The target was a YcgL domain-containing protein, AN394_02544, from Gammaproteobacteria. Its binding site combined a largely hydrophobic patch, formed mainly by helix and strand residues, with a proline-rich loop.

Target sequence: MLTAVYKSIKKADTYLFVEKRDDFSRVPEPLLETFGQPKYVMMINLASREKLGVADLDAVKQALIDQGFYLQLPPPEENLLTQFKKDKGVESD

Starting minibinder, 88 residues: SERRRVLRRLRRVLRYFLRRQGYPGMARIASGYFAAAEANPNFSFDRLANTTDFFFDFLIKASKDPAERRRLRRLKRFFSRFFRRRSQ

A model of the two together, with the target as the first chain:
Amino acid sequence: MLTAVYKSIKKADTYLFVEKRDDFSRVPEPLLETFGQPKYVMMINLASREKLGVADLDAVKQALIDQGFYLQLPPPEENLLTQFKKDKGVESD
Amino acid sequence: SERRRVLRRLRRVLRYFLRRQGYPGMARIASGYFAAAEANPNFSFDRLANTTDFFFDFLIKASKDPAERRRLRRLKRFFSRFFRRRSQ
């Protein structure tokens, strides 16, 4: 199963997966309007058991079968502000 | 906690409208996201506000009923302001 991956320019860390490159016919129009202009990233072959980082590949396959697209939203942030403060070594005592 | 109560309410509201408008796949995505956010404080208020706006913008664009769109805009303002006032 070949799948095209697109990145949202408007929404950080947000990706859209469709079954055919440049075919958004099964993606709800309000989703495309909200997602913004898709920026092509790559083609992947899900049948080759290719990993998507730590993403659940079976969930992606099932969404593509059921509705023709998969939407990946931003993951939780690490507590970077706290880590950034520790890295700068700010200490009042 | 108030954060958790607001996230539960938001999840229920989004699931209701997404299912009612015929988008069960989007409803699963929204429910999963805000359930994860309820359990994990590393979802910052700024990120929650932006994702909330994403789903309400989707619902407003998808709605064919002007009265429903007005209600969705009010709900968007309520949840967005809650998160943005606390993002500082």

Initially, binder M26, F54 and F58 lay against the patch around target L31, binder I29, Y33 and F55 met target L73, and binder F43 and R47 reached the target's P74–P76 loop. All structures and outcomes here are computed predictions, unverified by measurement. Each candidate was made by mutating the parent, the best binder design up to that point.

## Candidate 1: M26F+F55I

Binder M26, in helix 2, touched target L31, F69 and L71, while binder F55, in helix 3, touched target L73. In the M26F+F55I variant, predicted recognition of the target was poorer than in the parent. F26 reached only target L71, and I55 made no lasting contact. New contacts elsewhere apparently did not offset the thinner hydrophobic packing.

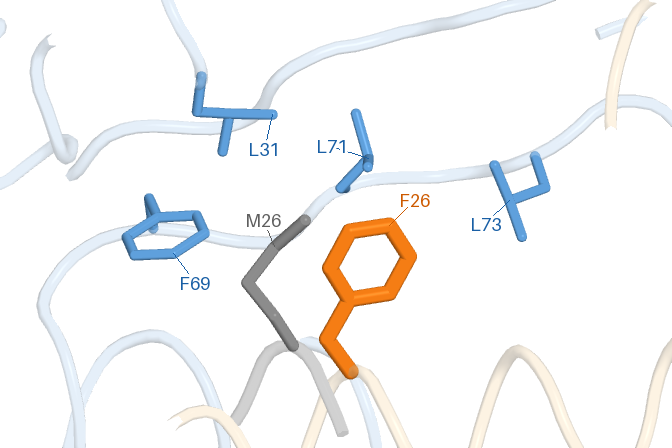
M26F is shown with the old side chain gray, the new one orange, and target L31, F69, L71 and L73 blue. Only one of the repeated predictions is pictured each time, with dashes for its possible hydrogen bonds; only those that persist from model to model count as bonds in the text.

## Candidate 2: I29T+F58N

Binder I29, in helix 2, rested on target L73, and binder F58, in helix 3, covered target P28, P30 and L31. I29T+F58N appeared severely detrimental to predicted binding. The variant could not be placed reliably on the target, possibly because small polar side chains were poor partners for these nonpolar surfaces.

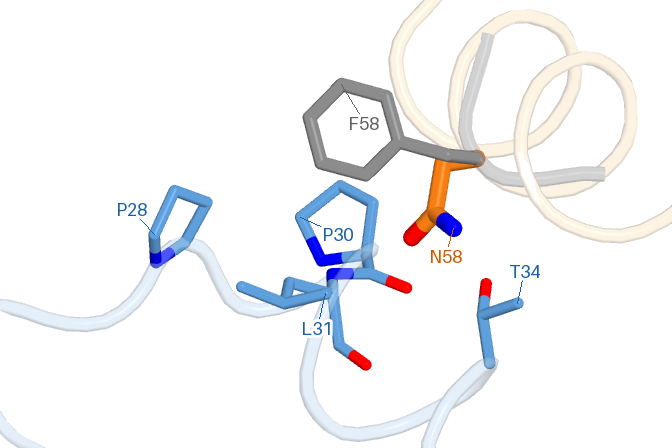
F58N is shown laid onto the parent's pose, with target P28, P30, L31 and T34.

## Candidate 3: I29S+F55A+F58Y

Binder I29 and F55 shared target L73, and binder F58 lay over the patch around target P30. Benchmarked against the parent, the I29S+F55A+F58Y variant ranked far lower for predicted binding. No dependable complex emerged. Shortening two neighbors of target L73 probably removed packing, although the effect of the added tyrosine hydroxyl could not be separated.

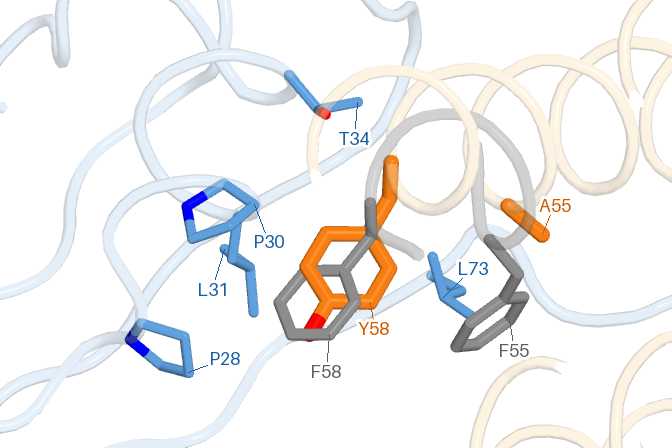
F58Y and F55A are shown with target P28, P30, L31, T34 and L73.

## Candidate 4: R47H+F54Q+F58W

In binder helix 3, R47 touched target P74 and hydrogen-bonded to the P75 backbone, F54 contacted target K11, L31, T34 and L71, and F58 covered target P28, P30 and L31. When R47H+F54Q+F58W was examined, modelled binding was greatly diminished. The binding geometry was uncertain, but exchanging the well-surrounded F54 ring for a polar amide was one plausible cause.

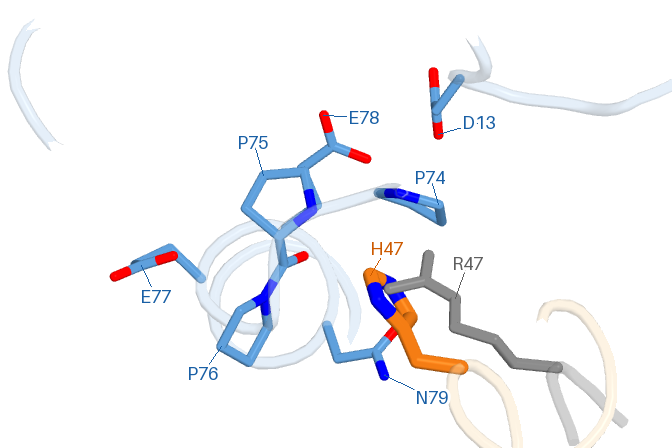
R47H is shown with target D13 and P74 through N79.

## Candidate 5: F43Y+T51V

Binder loop residue F43 lay against target P76, whereas binder T51, in helix 3, had no consistent partner. The interaction made by the F43Y+T51V variant was predicted to gain strength over the parent. Y43 stayed on target P76, and V51 now touched target P74. Replacing threonine's hydroxyl with a methyl group probably suited the nonpolar proline ring. Both mutations were carried forward.

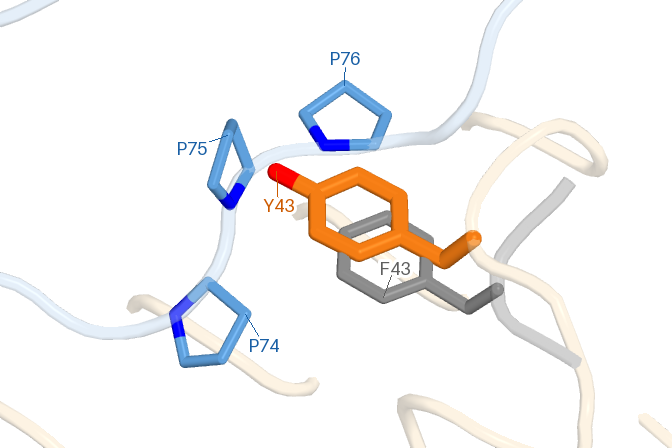
F43Y is shown with target P74, P75 and P76.

## Candidate 6: L18M+R47Q+F78Y

In the new parent, R47 formed salt bridges with target D13 and E77, touched P74 and hydrogen-bonded to the P75 backbone. Binder L18 (helix 1) and F78 (helix 4) had no stable target contacts. In the L18M+R47Q+F78Y variant, predicted recognition improved, and it became the parent.

Q47 hydrogen-bonded to the backbone of target P74, P75 and E77, while M18 and Y78 remained out of contact. Binder D57 lost a salt bridge to target K11. An amide can both donate and accept hydrogen bonds, which may suit exposed backbone, but no single mutation could be credited.

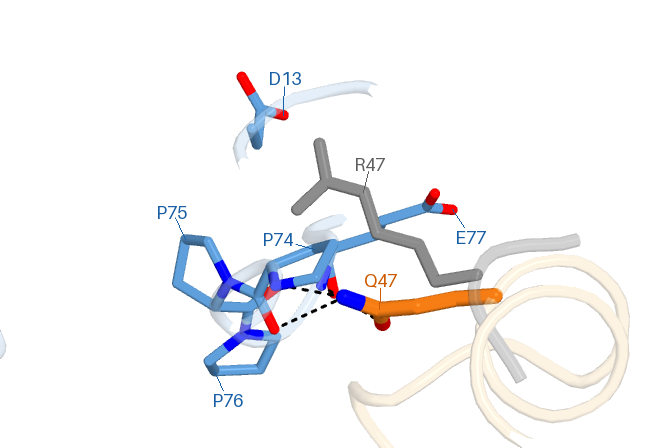
R47Q is shown with target D13 and P74 through E77.

## Candidate 7: I29M+Q47K

Binder I29 now only grazed target Q67, F69, L71 and L73, while Q47 held the target's loop backbone. I29M+Q47K appeared detrimental to computed binding. M29 settled against target F69 and L71, but K47 made no persistent contact, and binder N42 and S44 lost hydrogen bonds to target E77. These losses probably outweighed the contacts gained, including those from binder Y43 to target P74 and P75.

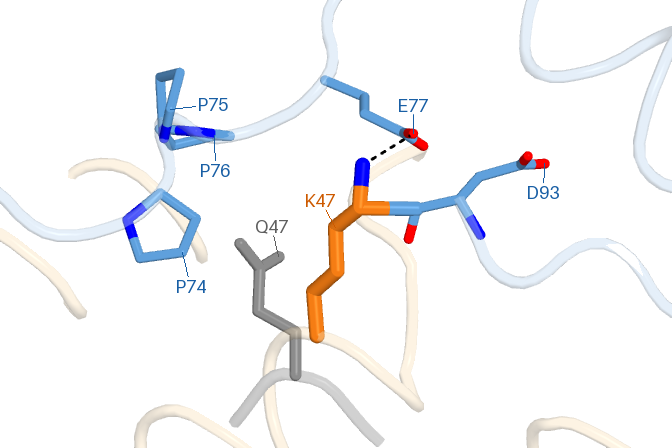
Q47K is shown with target P74 through E77 and D93.

## Candidate 8: Q47I+F55W+F58W

Along binder helix 3, Q47 bonded to the target loop, F55 met target L73, and F58 met target P30 and L31. Against the parent, the Q47I+F55W+F58W variant ranked far lower for predicted binding. Both tryptophans kept those partners, and I47 touched target P74 without hydrogen bonding. Binder M26, N42 and Y43 lost contacts with target L31, E77 and P76, respectively. The larger rings or the missing amide may have unsettled the wider interface.

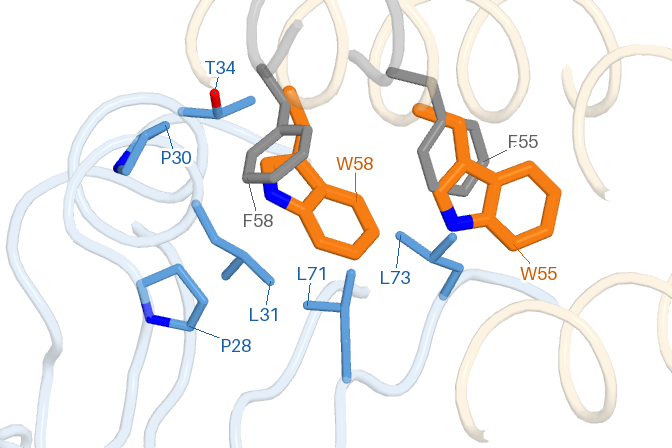
F58W and F55W are shown with target P30, L31, L71 and L73.

## Candidate 9: Y43M+F54Y

Binder Y43 rested on target P76, and binder F54 sat among target K11, L31, T34, F35, L71 and L73. With Y43M+F54Y, modelled binding was sharply diminished. M43 still touched target P76. Y54 hydrogen-bonded to target T34 but lost L31, F35 and L73, and the binder also shed contacts with target P74 and E77. The hydroxyl may have fitted poorly in this mostly hydrophobic pocket.

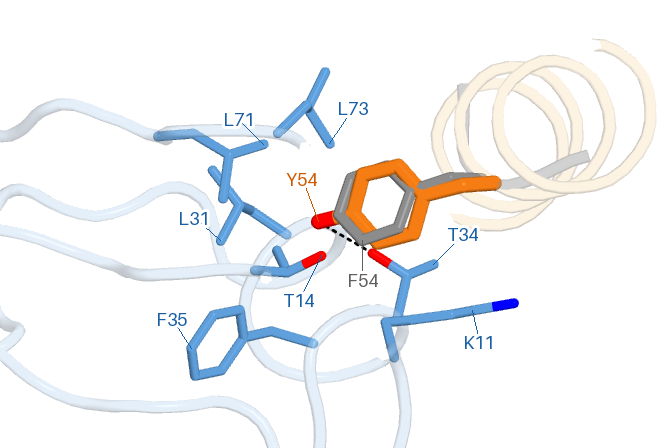
F54Y is shown with target K11, L31, T34, F35, L71 and L73.

## Candidate 10: F54Y+D57G

Binder F54 filled the same pocket, and its helix neighbor D57 brushed target K11 and T34. The interaction made by the F54Y+D57G variant was predicted to lose much of the parent's strength. Y54 again bonded to target T34 while losing L31 and F35, and G57 only skimmed target T34. The repetition suggested that this hydrogen bond was a poor trade for packing, though glycine could also have destabilized the helix.

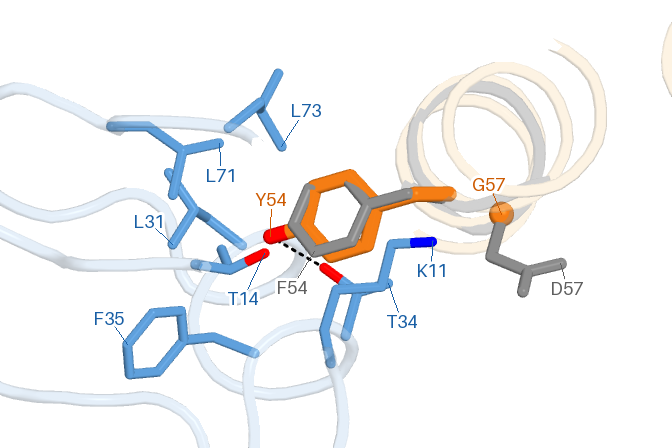
F54Y and D57G are shown with target K11, L31, T34 and F35.

## Candidate 11: N42A+Q47R

The backbone of binder loop residue N42 hydrogen-bonded to that of target E77, and Q47 bonded to target P74, P75 and E77. In the N42A+Q47R variant, predicted recognition was about equal to that of the parent, which was retained. A42 kept the backbone bond, which needs no particular side chain, and touched target E78. R47 kept the bond to target P75 and restored salt bridges to D13 and E77, perhaps compensating for glutamine's other bonds.

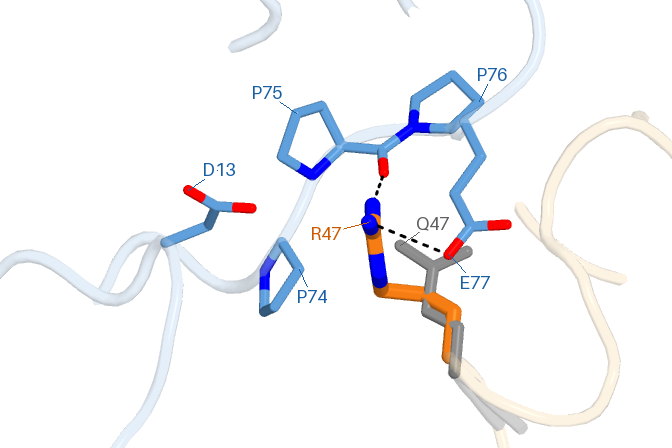
Q47R is shown with target D13 and P74 through E77.

## Candidate 12: I29T+Y33F+F54Q

In binder helix 2, I29 made only glancing contacts, while Y33 touched target L73 and hydrogen-bonded to the P74 backbone. Binder F54 occupied the hydrophobic pocket. I29T+Y33F+F54Q appeared highly detrimental to predicted binding. No trustworthy arrangement was found, as in the earlier candidate containing F54Q. Loss of the pocket's ring was a likely contributor, though the other mutations also removed a hydroxyl and nonpolar surface.

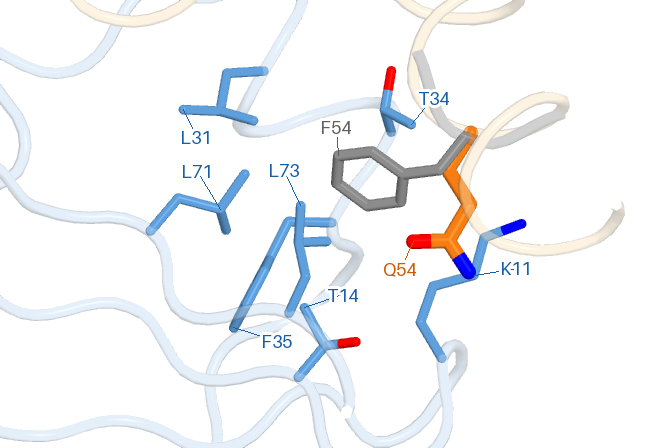
F54Q is shown laid onto the parent's pose, with target L31, T34, F35, L71 and L73.

## Candidate 13: R28P+Y43F

Binder R28, in helix 2, scarcely reached target Q67, and binder Y43 lay on target P76. Benchmarked against the parent, the R28P+Y43F variant ranked about equally for predicted binding and was not adopted. The new proline had no regular target contact, while F43 stayed on target P76. The ring at position 43 therefore seemed sufficient without its hydroxyl.

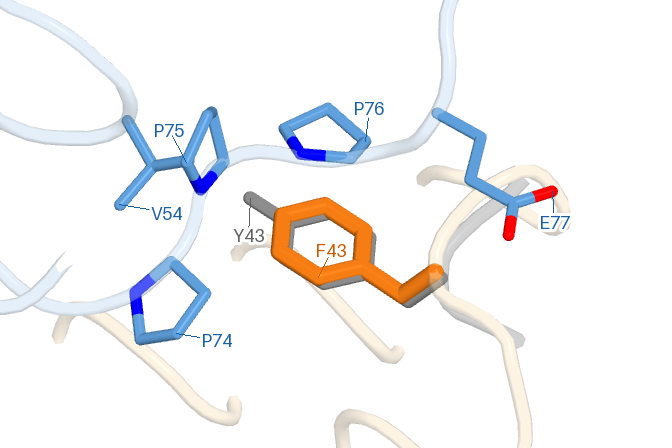
Y43F is shown with target V54 and P74 through E77.

## Candidate 14: P24R+Q47R

Binder P24, in helix 2, had no lasting target contact, whereas Q47 bonded along the target loop. When P24R+Q47R was examined, computed binding was essentially unaffected, and the parent was kept. R24 found no partner, and R47 retained only the bond to the target P75 backbone. Arginine again seemed tolerated, although the sparser contacts did not explain why.

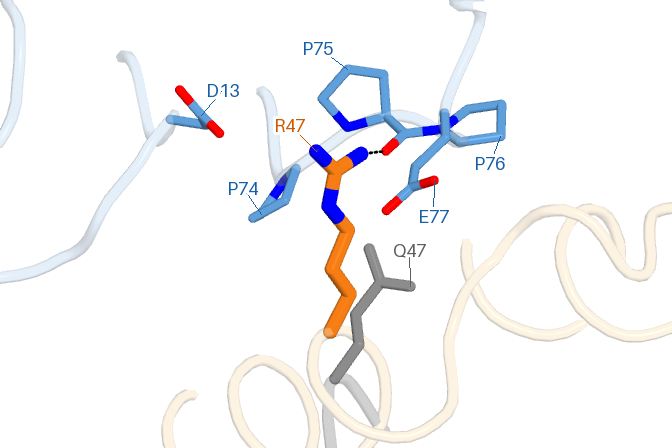
Q47R is shown with target D13, P74, P75, P76 and E77.

## Candidate 15: N40L+Q47W+V51I

Binder loop residue N40 brushed target P76, Q47 bonded to the target loop, and V51 touched target P74. The interaction made by the N40L+Q47W+V51I variant was predicted to lose strength against the parent. L40 fell out of contact, W47 lay on target P75 and P76 while bonding to P74, and I51 shifted to target L73. Binder Y33 moved its hydrogen bond from target P74 to L73, and binder N42 and S44 lost theirs to target E77. Added bulk may have pushed the loop out of alignment.

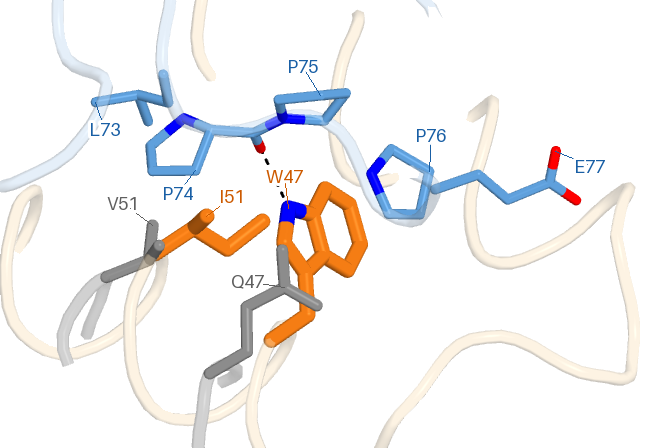
Q47W and V51I are shown with target L73 through E77.

## Candidate 16: R28F+Y33F+Y43H

Binder R28 grazed target Q67, binder Y33 engaged target L73 and P74, and binder Y43 covered target P76. In the R28F+Y33F+Y43H variant, predicted recognition was poorer than in the parent. F28 had no stable partner, and F33 kept target L73 but could not bond to P74. H43 stayed on target P76 and bonded to the P74 backbone, while binder N42 lost its bond to target E77. The new hydrogen bond apparently did not make up for those lost.

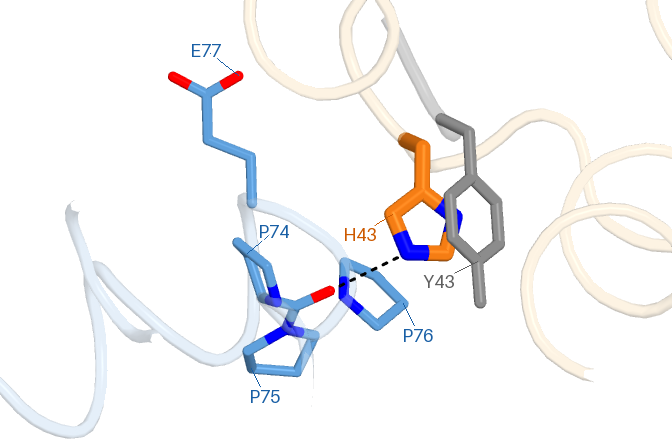
Y43H is shown with target P74 through E77.

## Candidate 17: I29T+F58K

Binder I29 lightly touched the surface around target L71, and binder F58 covered target P30 and L31. I29T+F58K appeared strongly detrimental to modelled binding. The binder took a different position, with T29 against target P28 and P30, and K58 just reaching target E33 and T34. A charged lysine was probably a poor replacement for a ring on this nonpolar patch, although I29T may have contributed.

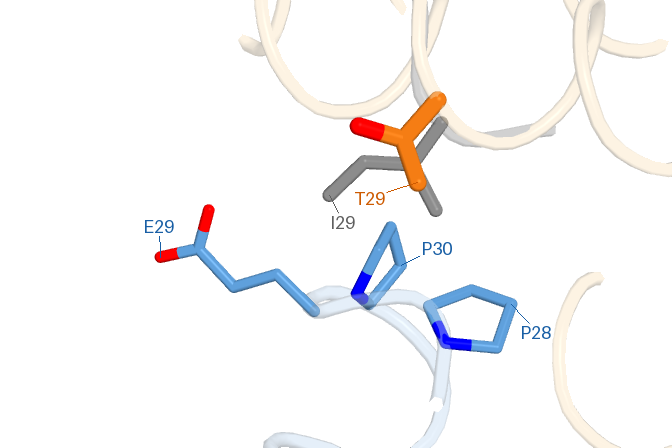
I29T is shown with the parent laid onto the new pose, beside target P28, E29 and P30.

## What the target wants from a binder

The best design was candidate 6, which carried L18M+F43Y+R47Q+T51V+F78Y. It ranked far above the starting design for predicted binding, and its interface was modelled with confidence.

Final sequence: SERRRVLRRLRRVLRYFMRRQGYPGMARIASGYFAAAEANPNYSFDQLANVTDFFFDFLIKASKDPAERRRLRRLKRYFSRFFRRRSQ

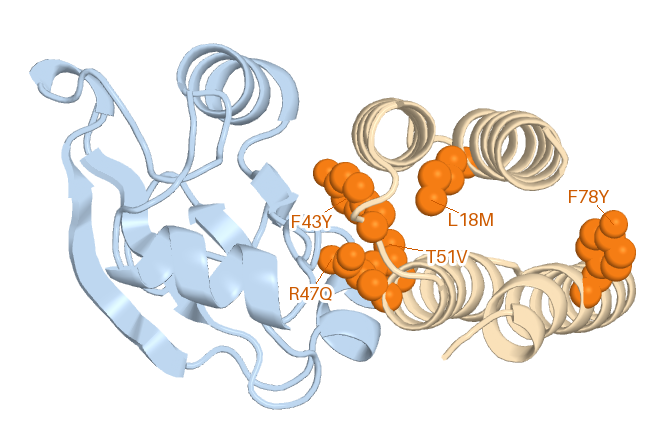
The final complex is shown with the target pale blue, the binder pale orange, and side chains that differ from the start as orange spheres.

The predictions favored close nonpolar packing on the target's hydrophobic patch: binder F54 in the pocket lined by target L31, F35 and L71, binder F58 on target P30 and L31, binder F55 on target L73, and binder M26 on target L31, F69 and L71. Binder Y23, K61 and A62 bordered this region. Every candidate replacing binder I29 also fared worse, though no mutation was tested alone.

Along the target's proline-rich loop, they favored backbone hydrogen bonds and compact packing. On the binder, this meant tyrosine at 33, glutamine or arginine at 47, tyrosine or phenylalanine at 43, and valine at 51, with S44 and the backbone of residue 42 holding target E77.

They disfavored designs with polar groups at binder positions 54 or 58, even a tyrosine hydroxyl, smaller side chains at 55, or tryptophans along the binding face of helix 3. New contacts did not rescue candidates that gave up hydrophobic packing or the hydrogen bonds from the binder's loop to target E77.